The target is a bacterial LysR substrate-binding domain-containing protein.

Target sequence: MLLESLPAAEMIQAGIDDLGRGVESVPALLVSIGAPRLRRLGLPIPDATIPHPELRLYEILRRESPDAAHSKYNALIRRLVSFERAAECAR

Starting minibinder sequence: SEAQITEILDMARAILNGAEDGEDPEDLQKQAAKFLKKVKKFARENSNPIQIDFLFHQHKNIKETLPALIASQQ

Folding the sequences together gives this model.
């Protein structure tokens, strides 16, 4: 599987890297949200993921963009799901 | 509590993943109804308005997207 050729691959890779460094970034939260499926796809997701990543992501977005938090949250989840679907099809 | 919100969020993910994996639409609708019951229970037992708002938004997402997602798998 060529991770770098898939949509949103740079965001997923950044999230994996940030989790390995203990950084709670938006990419790290997205990878934590998708960790069970990403692991099933063979990606090297760290064992220590962020707890309650959906809520933590929403809290960040609510603080930064109160009027757009729901739409931004949904857009990020769609990018994660799009990557997961593409990775599933590419294997 | 954290345990409650984790359980509820895991349920939401399972419903959406099941729709993508082609699970029975009737079973998915039953799960969505159970999800709403848990969100309402959480809202009665907790006072954090951000968490409550987030969980009702997740139910709205499921309710509005699940029929279209199921149809796209056919």
């Amino acid at each position: 599987m060529l991770l770098e050729s898939l949509p949103a691959a740079e965001m997923i890779q950044a999230g994996i890297d940030d989790l390995g460094r203990g950084v709670e970034s938006v990419p790290a939260l997205l990878v934590s949200i998708g960790a069970p499926r990403l692991r099933r796809l063979g990606l090297p997701i760290p064992d220590a993921t962020i707890p309650h990543p959906e809520l933590r992501l929403y809290e960040i977005l609510r603080r930064e963009s109160p009027d757009a938090a729901h739409s931004k949250y949904n857009a990020l989840i769609r990018r994660l799901v799009s990557f997961e679907r593409a990775a599933e099809c590419a294997r | 509590s954290e345990a409650q919100i984790t359980e509820i969020l895991d349920m939401a993910r399972a419903i959406l993943n099941g729709a993508e994996d082609g699970e029975d639409p009737e079973d998915l609708q039953k799960q969505a109804a159970k999800f709403l019951k848990k969100v309402k229970k959480f809202a009665r037992e907790n006072s954090n308005p951000i968490q409550i708002d987030f969980l009702f938004h997740q139910h709205k997402n499921i309710k509005e997207t699940l029929p279209a997602l199921i149809a796209s798998q056919q």

All structures and effects on binding described here are computed, and none has been measured.

The first step makes the mutation E20Q in helix 1 of the binder, and it is predicted to boost binding greatly. The starting design has no reliable placement on the target, whereas this variant docks with Q20 hydrogen-bonded to target R37 and resting against both R37 and V81. A glutamate might seem the natural partner for an arginine, but target E84 is also nearby, so a neutral amide may suit the mixed charges better. This becomes the best design so far.

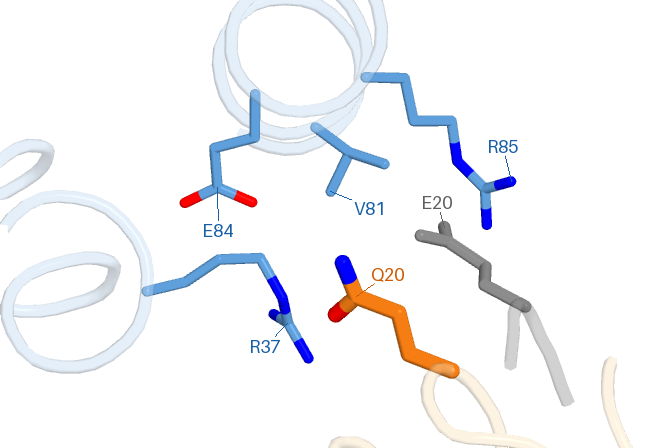
Binder mutation E20Q, with the old side chain in gray, the new one in orange, and target R37, V81, E84 and R85 in blue. Throughout, dashed lines are the polar contacts of just the one model drawn; some don't hold up in repeat predictions, and the text doesn't count them.

With F54R, in binder helix 3, predicted affinity is far lower. The phenylalanine lies among target E54, L55, Y58 and Y73, and with arginine there the binder has no well-defined pose. A charged group is probably a poor replacement for a ring against this largely hydrophobic patch, and F54 stays.

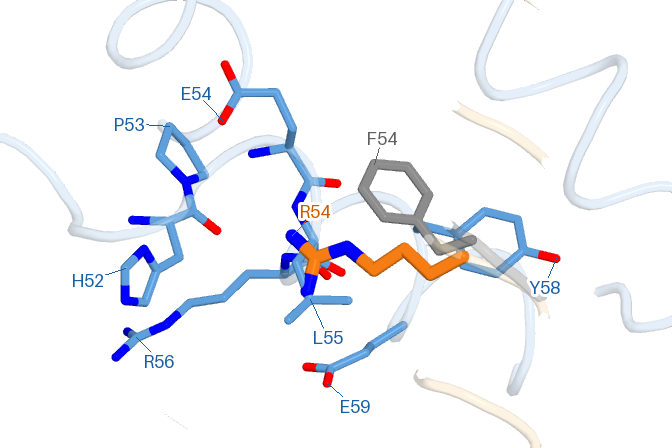
Binder F54R overlaid on the earlier design's pose, near target E54, L55 and Y58.

Next door on the binder, D53R is predicted to diminish binding sharply. D53 forms a hydrogen bond with target Y58 and a salt bridge with target R62, while the variant cannot be placed with confidence. Reversing the charge presumably turns attraction to R62 into repulsion. The mutation is dropped.

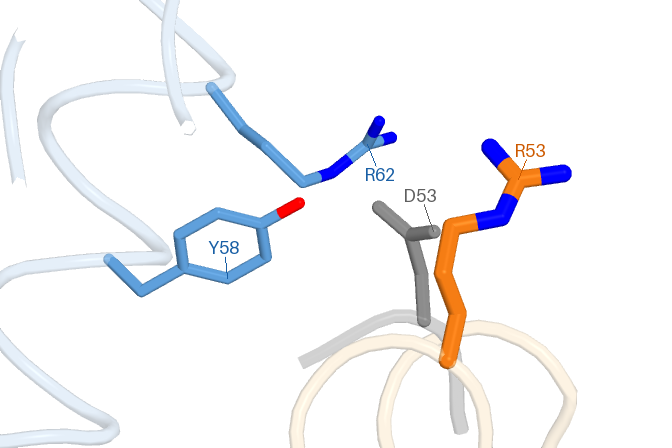
Binder D53R beside target Y58 and R62.

I50Y, a turn earlier in helix 3, gives much lower predicted affinity. The isoleucine nestles against target Y58 and R62, and no dependable complex emerges with tyrosine. The larger ring may crowd the same residues that binder D53 engages, so the design keeps I50.

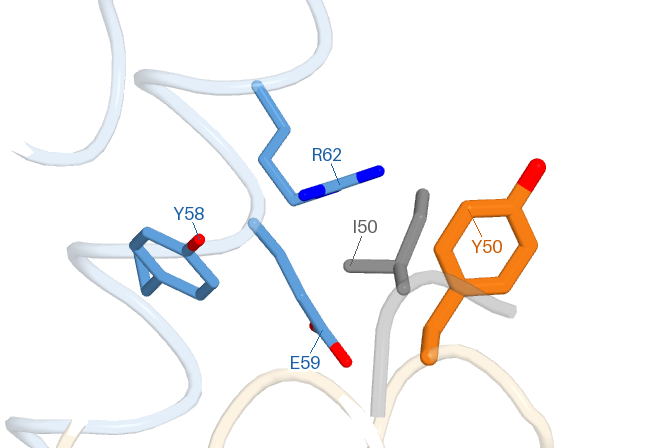
Binder I50Y with target Y58, E59 and R62.

Farther along helix 3, N61S is predicted to diminish binding. Both asparagine and serine hydrogen-bond to target N74, so that bond does not explain the difference. Elsewhere, binder H57 gains contact with target Y58, and binder K60 and E64 reach target H70, while T6 and L9 of helix 1 come away from the target's H52 and L55 patch. The binder may be shifting at the expense of helix 1. N61 is retained.

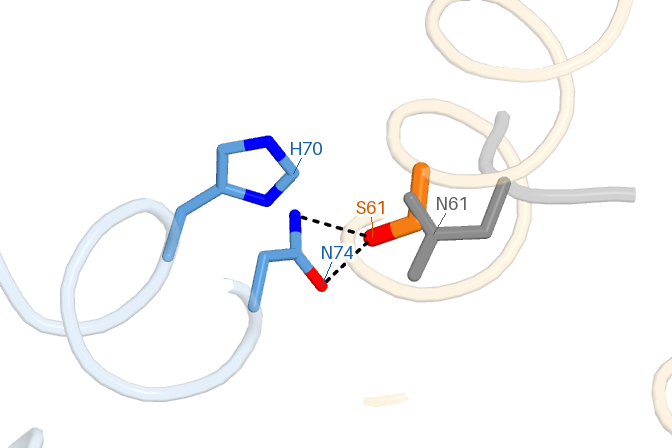
Binder N61S next to target H70 and N74.

The next step combines I5F, Q20T and H57E, and predicted affinity falls a long way. Beforehand, binder I5 grazes target L55, Q20 engages target R37 and V81, and H57 leans on target H70. Afterward there is no trustworthy pose. Threonine may be too short to reproduce the glutamine's hydrogen bond, but the effects of the three mutations cannot be separated, and none is kept.

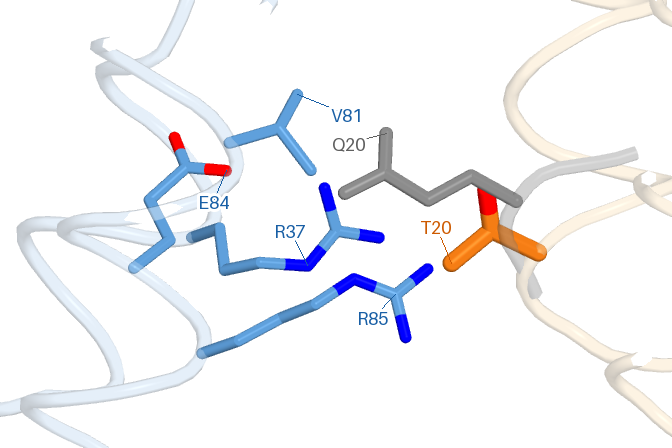
Binder Q20T overlaid on the earlier design's pose, with target R37, V81, E84 and R85.

I5K, alone in helix 1, lowers predicted affinity. Isoleucine only brushes target L55, and lysine makes similarly glancing contact with target H52 and L55. These contacts say little about the loss, although a charge beside a leucine may be unhelpful. The best design so far still carries only E20Q.

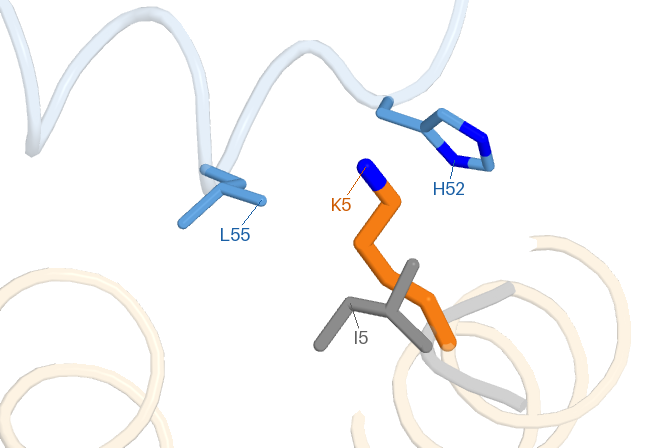
Binder I5K near target H52 and L55.

A turn along the same helix, L9F is predicted to diminish binding severely. L9 fits against target H52 and L55, and the phenylalanine variant finds no convincing position. Since both side chains are hydrophobic, the likely trouble is the size and rigidity of the ring. Leucine remains.

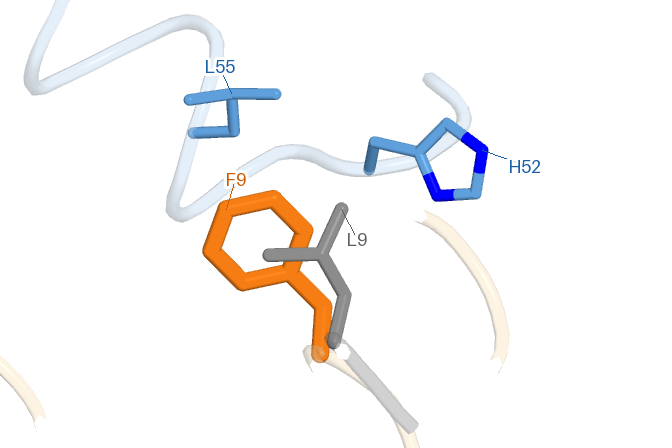
Binder L9F superimposed on the earlier design's pose, beside target H52 and L55.

Back in helix 3, predicted affinity is lower with N61L. Leucine trades the hydrogen bond to target N74 for packing against Y73, N74 and I77. Binder Q58 picks up target Y73, and binder L9 moves from target H52 and L55 to E54. At target R37, the hydrogen bond from Q20 disappears and a backbone hydrogen bond involving binder N17 appears. As with serine, a change here seems to unsettle helix 1, and the mutation is set aside.

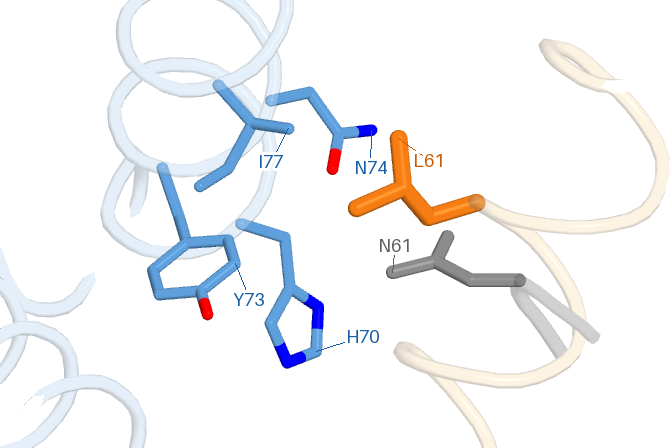
Binder N61L among target H70, Y73, N74 and I77.

H57F, also in helix 3, is predicted to boost binding. Histidine rests on target H70, and phenylalanine keeps that contact while extending to Y58, Y73 and N74. A nonpolar ring plausibly suits this aromatic stretch of the target, continuing the hydrophobic surface formed by binder F54. The best design so far now carries E20Q and H57F.

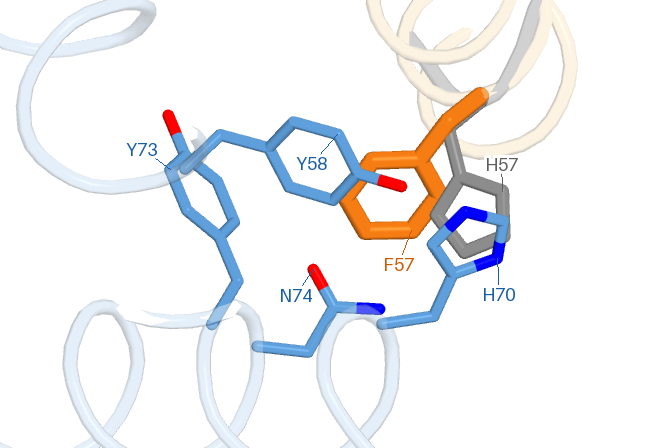
Binder H57F with target Y58, H70, Y73 and N74.

On that background, F54D makes predicted affinity far lower. The ring that covers target E54, L55, Y58 and Y73 is gone, and the docking becomes uncertain. Aspartate offers little nonpolar surface and would bring a negative charge near the target's E54. Neither charge tried at this position appears able to stand in for the ring, which is kept.

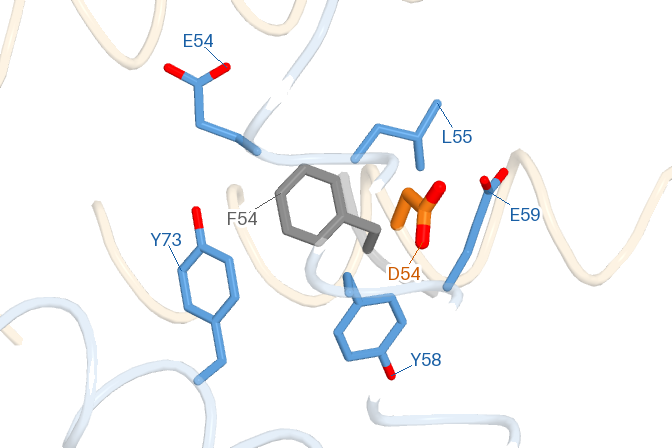
Binder F54D laid onto the earlier design's pose, with target E54, L55, Y58 and Y73.

The mutation D53Y is predicted to diminish binding greatly. In the best design so far, D53 hydrogen-bonds to target Y58 and H70 and pairs with R62; the tyrosine variant has no reliable pose. Tyrosine can form hydrogen bonds, but it is bulky and uncharged, so the missing salt bridge is a likely cause. The variant is discarded.

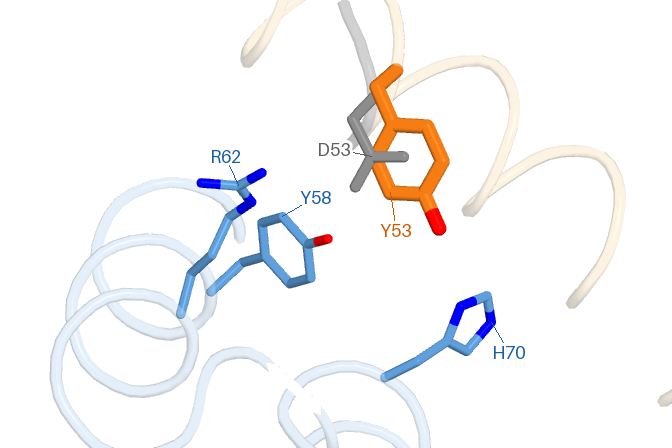
Binder D53Y facing target Y58, R62 and H70.

Pairing D53E with L66I in helix 3 gives higher predicted affinity. Glutamate preserves the salt bridge to target R62 and the hydrogen bond to Y58, and its longer chain now lies against both, although the bond to H70 is lost. Binder position 66 makes no lasting contact with the target as either residue. D53E is thus the more plausible contributor, but it is not tested alone. Both mutations are carried forward.

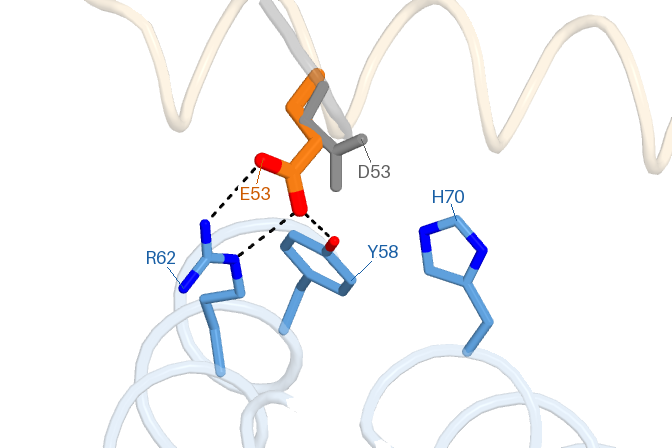
Binder D53E alongside target Y58, R62 and H70.

Together, L9V, F54N and F57Y are predicted to diminish binding steeply. Binder L9 normally meets target H52 and L55, while F54 and F57 share target Y58 and Y73, and the variant cannot be docked with any certainty. Valine shortens the first side chain, asparagine replaces a ring with a small polar group, and tyrosine adds a hydroxyl that would need a partner if buried. Any of these could contribute, and all are left behind.

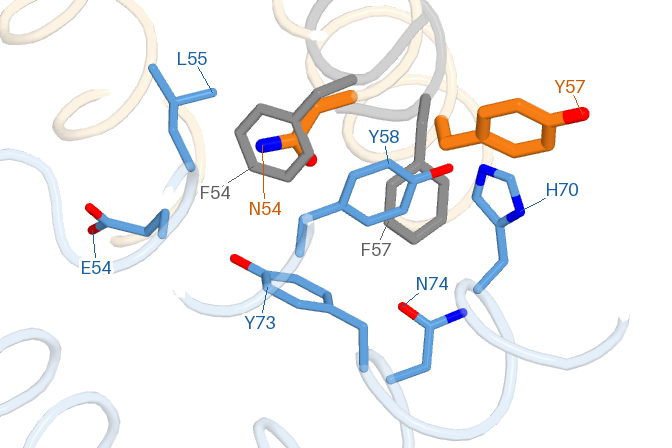
Binder F57Y and F54N with target E54, L55, Y58, H70, Y73 and N74.

When R13N in helix 1 is combined with E53F in helix 3, predicted affinity is much lower. The salt bridge from R13 to target E54 gives way to a hydrogen bond from asparagine. F53 still touches target R62, but loses the charge pairing and the contacts with Y58. Binder Q20 also loses its hydrogen bond to target R37. Giving up charge complementarity on both helices probably explains the drop, though each mutation's share is unknown. R13 and E53 stay.

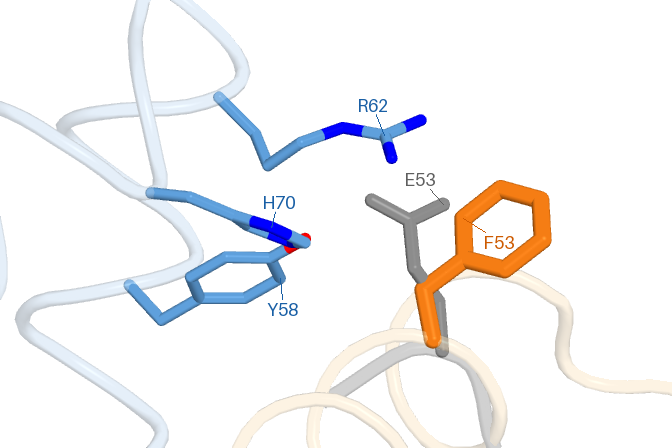
Binder E53F near target Y58, R62 and H70.

A step combining I5L, I8A and T65A is predicted to boost binding. At this stage I5 has no persistent contact with the target, whereas L5 settles against target L55, perhaps because leucine branches farther from the backbone. Binder positions 8, in helix 1, and 65, in helix 3, make no consistent target contact before or after. The new packing is the visible explanation, but indirect effects of the alanines, which favor helices, cannot be excluded. All three join the best design so far.

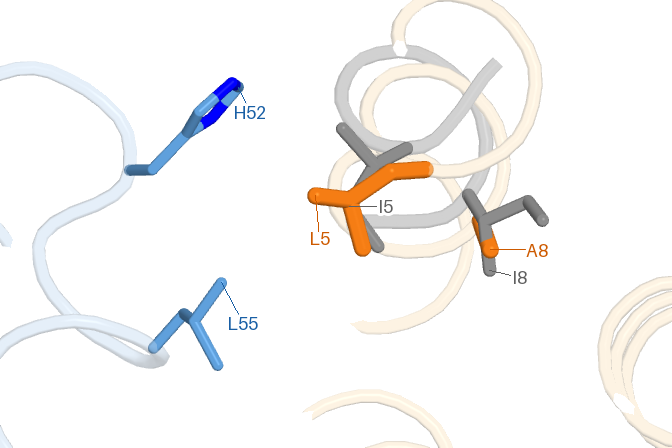
Binder I5L and I8A with target H52 and L55.

Made on this updated design, F54R again gives far lower predicted affinity. Phenylalanine still sits against target E54, L55, Y58 and Y73, and arginine again leaves the complex poorly defined. The intervening mutations apparently do not make the ring dispensable, so it stays.

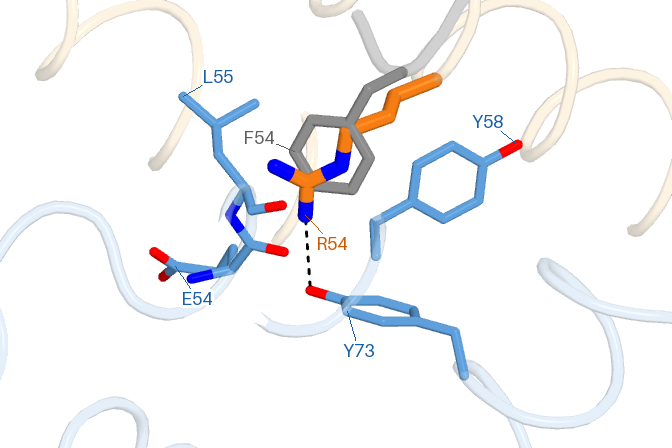
Binder F54R among target E54, L55, Y58 and Y73.

L9M with F57A is predicted to diminish binding. Methionine holds on to target L55 but loses H52. Alanine retains target H70 but no longer reaches Y58, Y73 or N74, and binder N61 gains a hydrogen bond to H70. That bond seems insufficient to offset the thinner packing, although the loss cannot be assigned to either mutation alone. Neither is adopted.

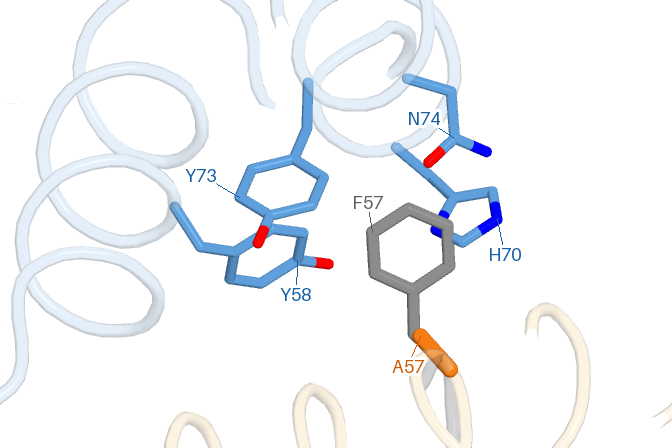
Binder F57A beside target Y58, H70, Y73 and N74.

The best design overall carries I5L, I8A, E20Q, D53E, H57F, T65A and L66I. Its interface is modelled with confidence, and its predicted affinity is far higher than that of the start.

Final sequence: SEAQLTEALDMARAILNGAQDGEDPEDLQKQAAKFLKKVKKFARENSNPIQIEFLFFQHKNIKEAIPALIASQQ

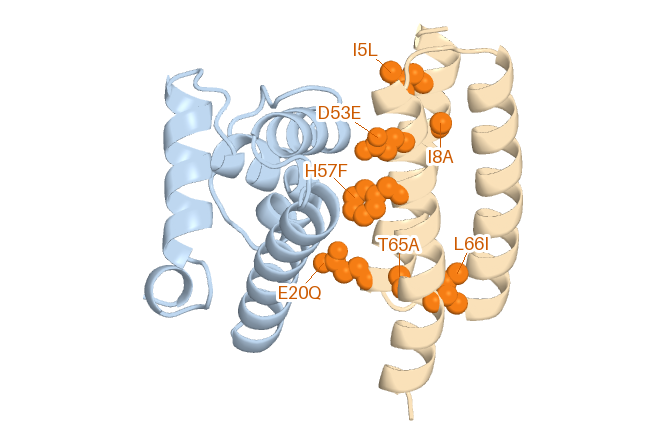
The whole final complex, with the target in pale blue, the binder in pale orange, and side chains that differ from the start as orange spheres.

Against this target, the predictions favor a hydrophobic center on binder helix 3 with polar contacts around it. Phenylalanines at binder positions 54 and 57 cover the surface around target Y58 and Y73, with isoleucine at 50 beside target Y58 and R62. Binder position 53 does best with an acid to pair with target R62, glutamate in the best design. At position 61, asparagine bonded to target N74 is preferred over serine or leucine.

On helix 1, the predictions favor leucines at 5 and 9 against target L55, with T6 and L9 meeting target H52, and an arginine at 13 opposite target E54. Position 20 does best as a neutral glutamine, which in the final model hydrogen-bonds to target R37 and E84 and makes a backbone hydrogen bond with R85, while binder D21 supplies the salt bridge to R37. The preferences at 5 and 13 rest partly or wholly on combined mutations.

The changes to avoid, by these predictions, are a charge of either sign at binder position 54, a basic or aromatic residue at 53, bulky rings at 9 or 50, lysine at 5 and glutamate at 20.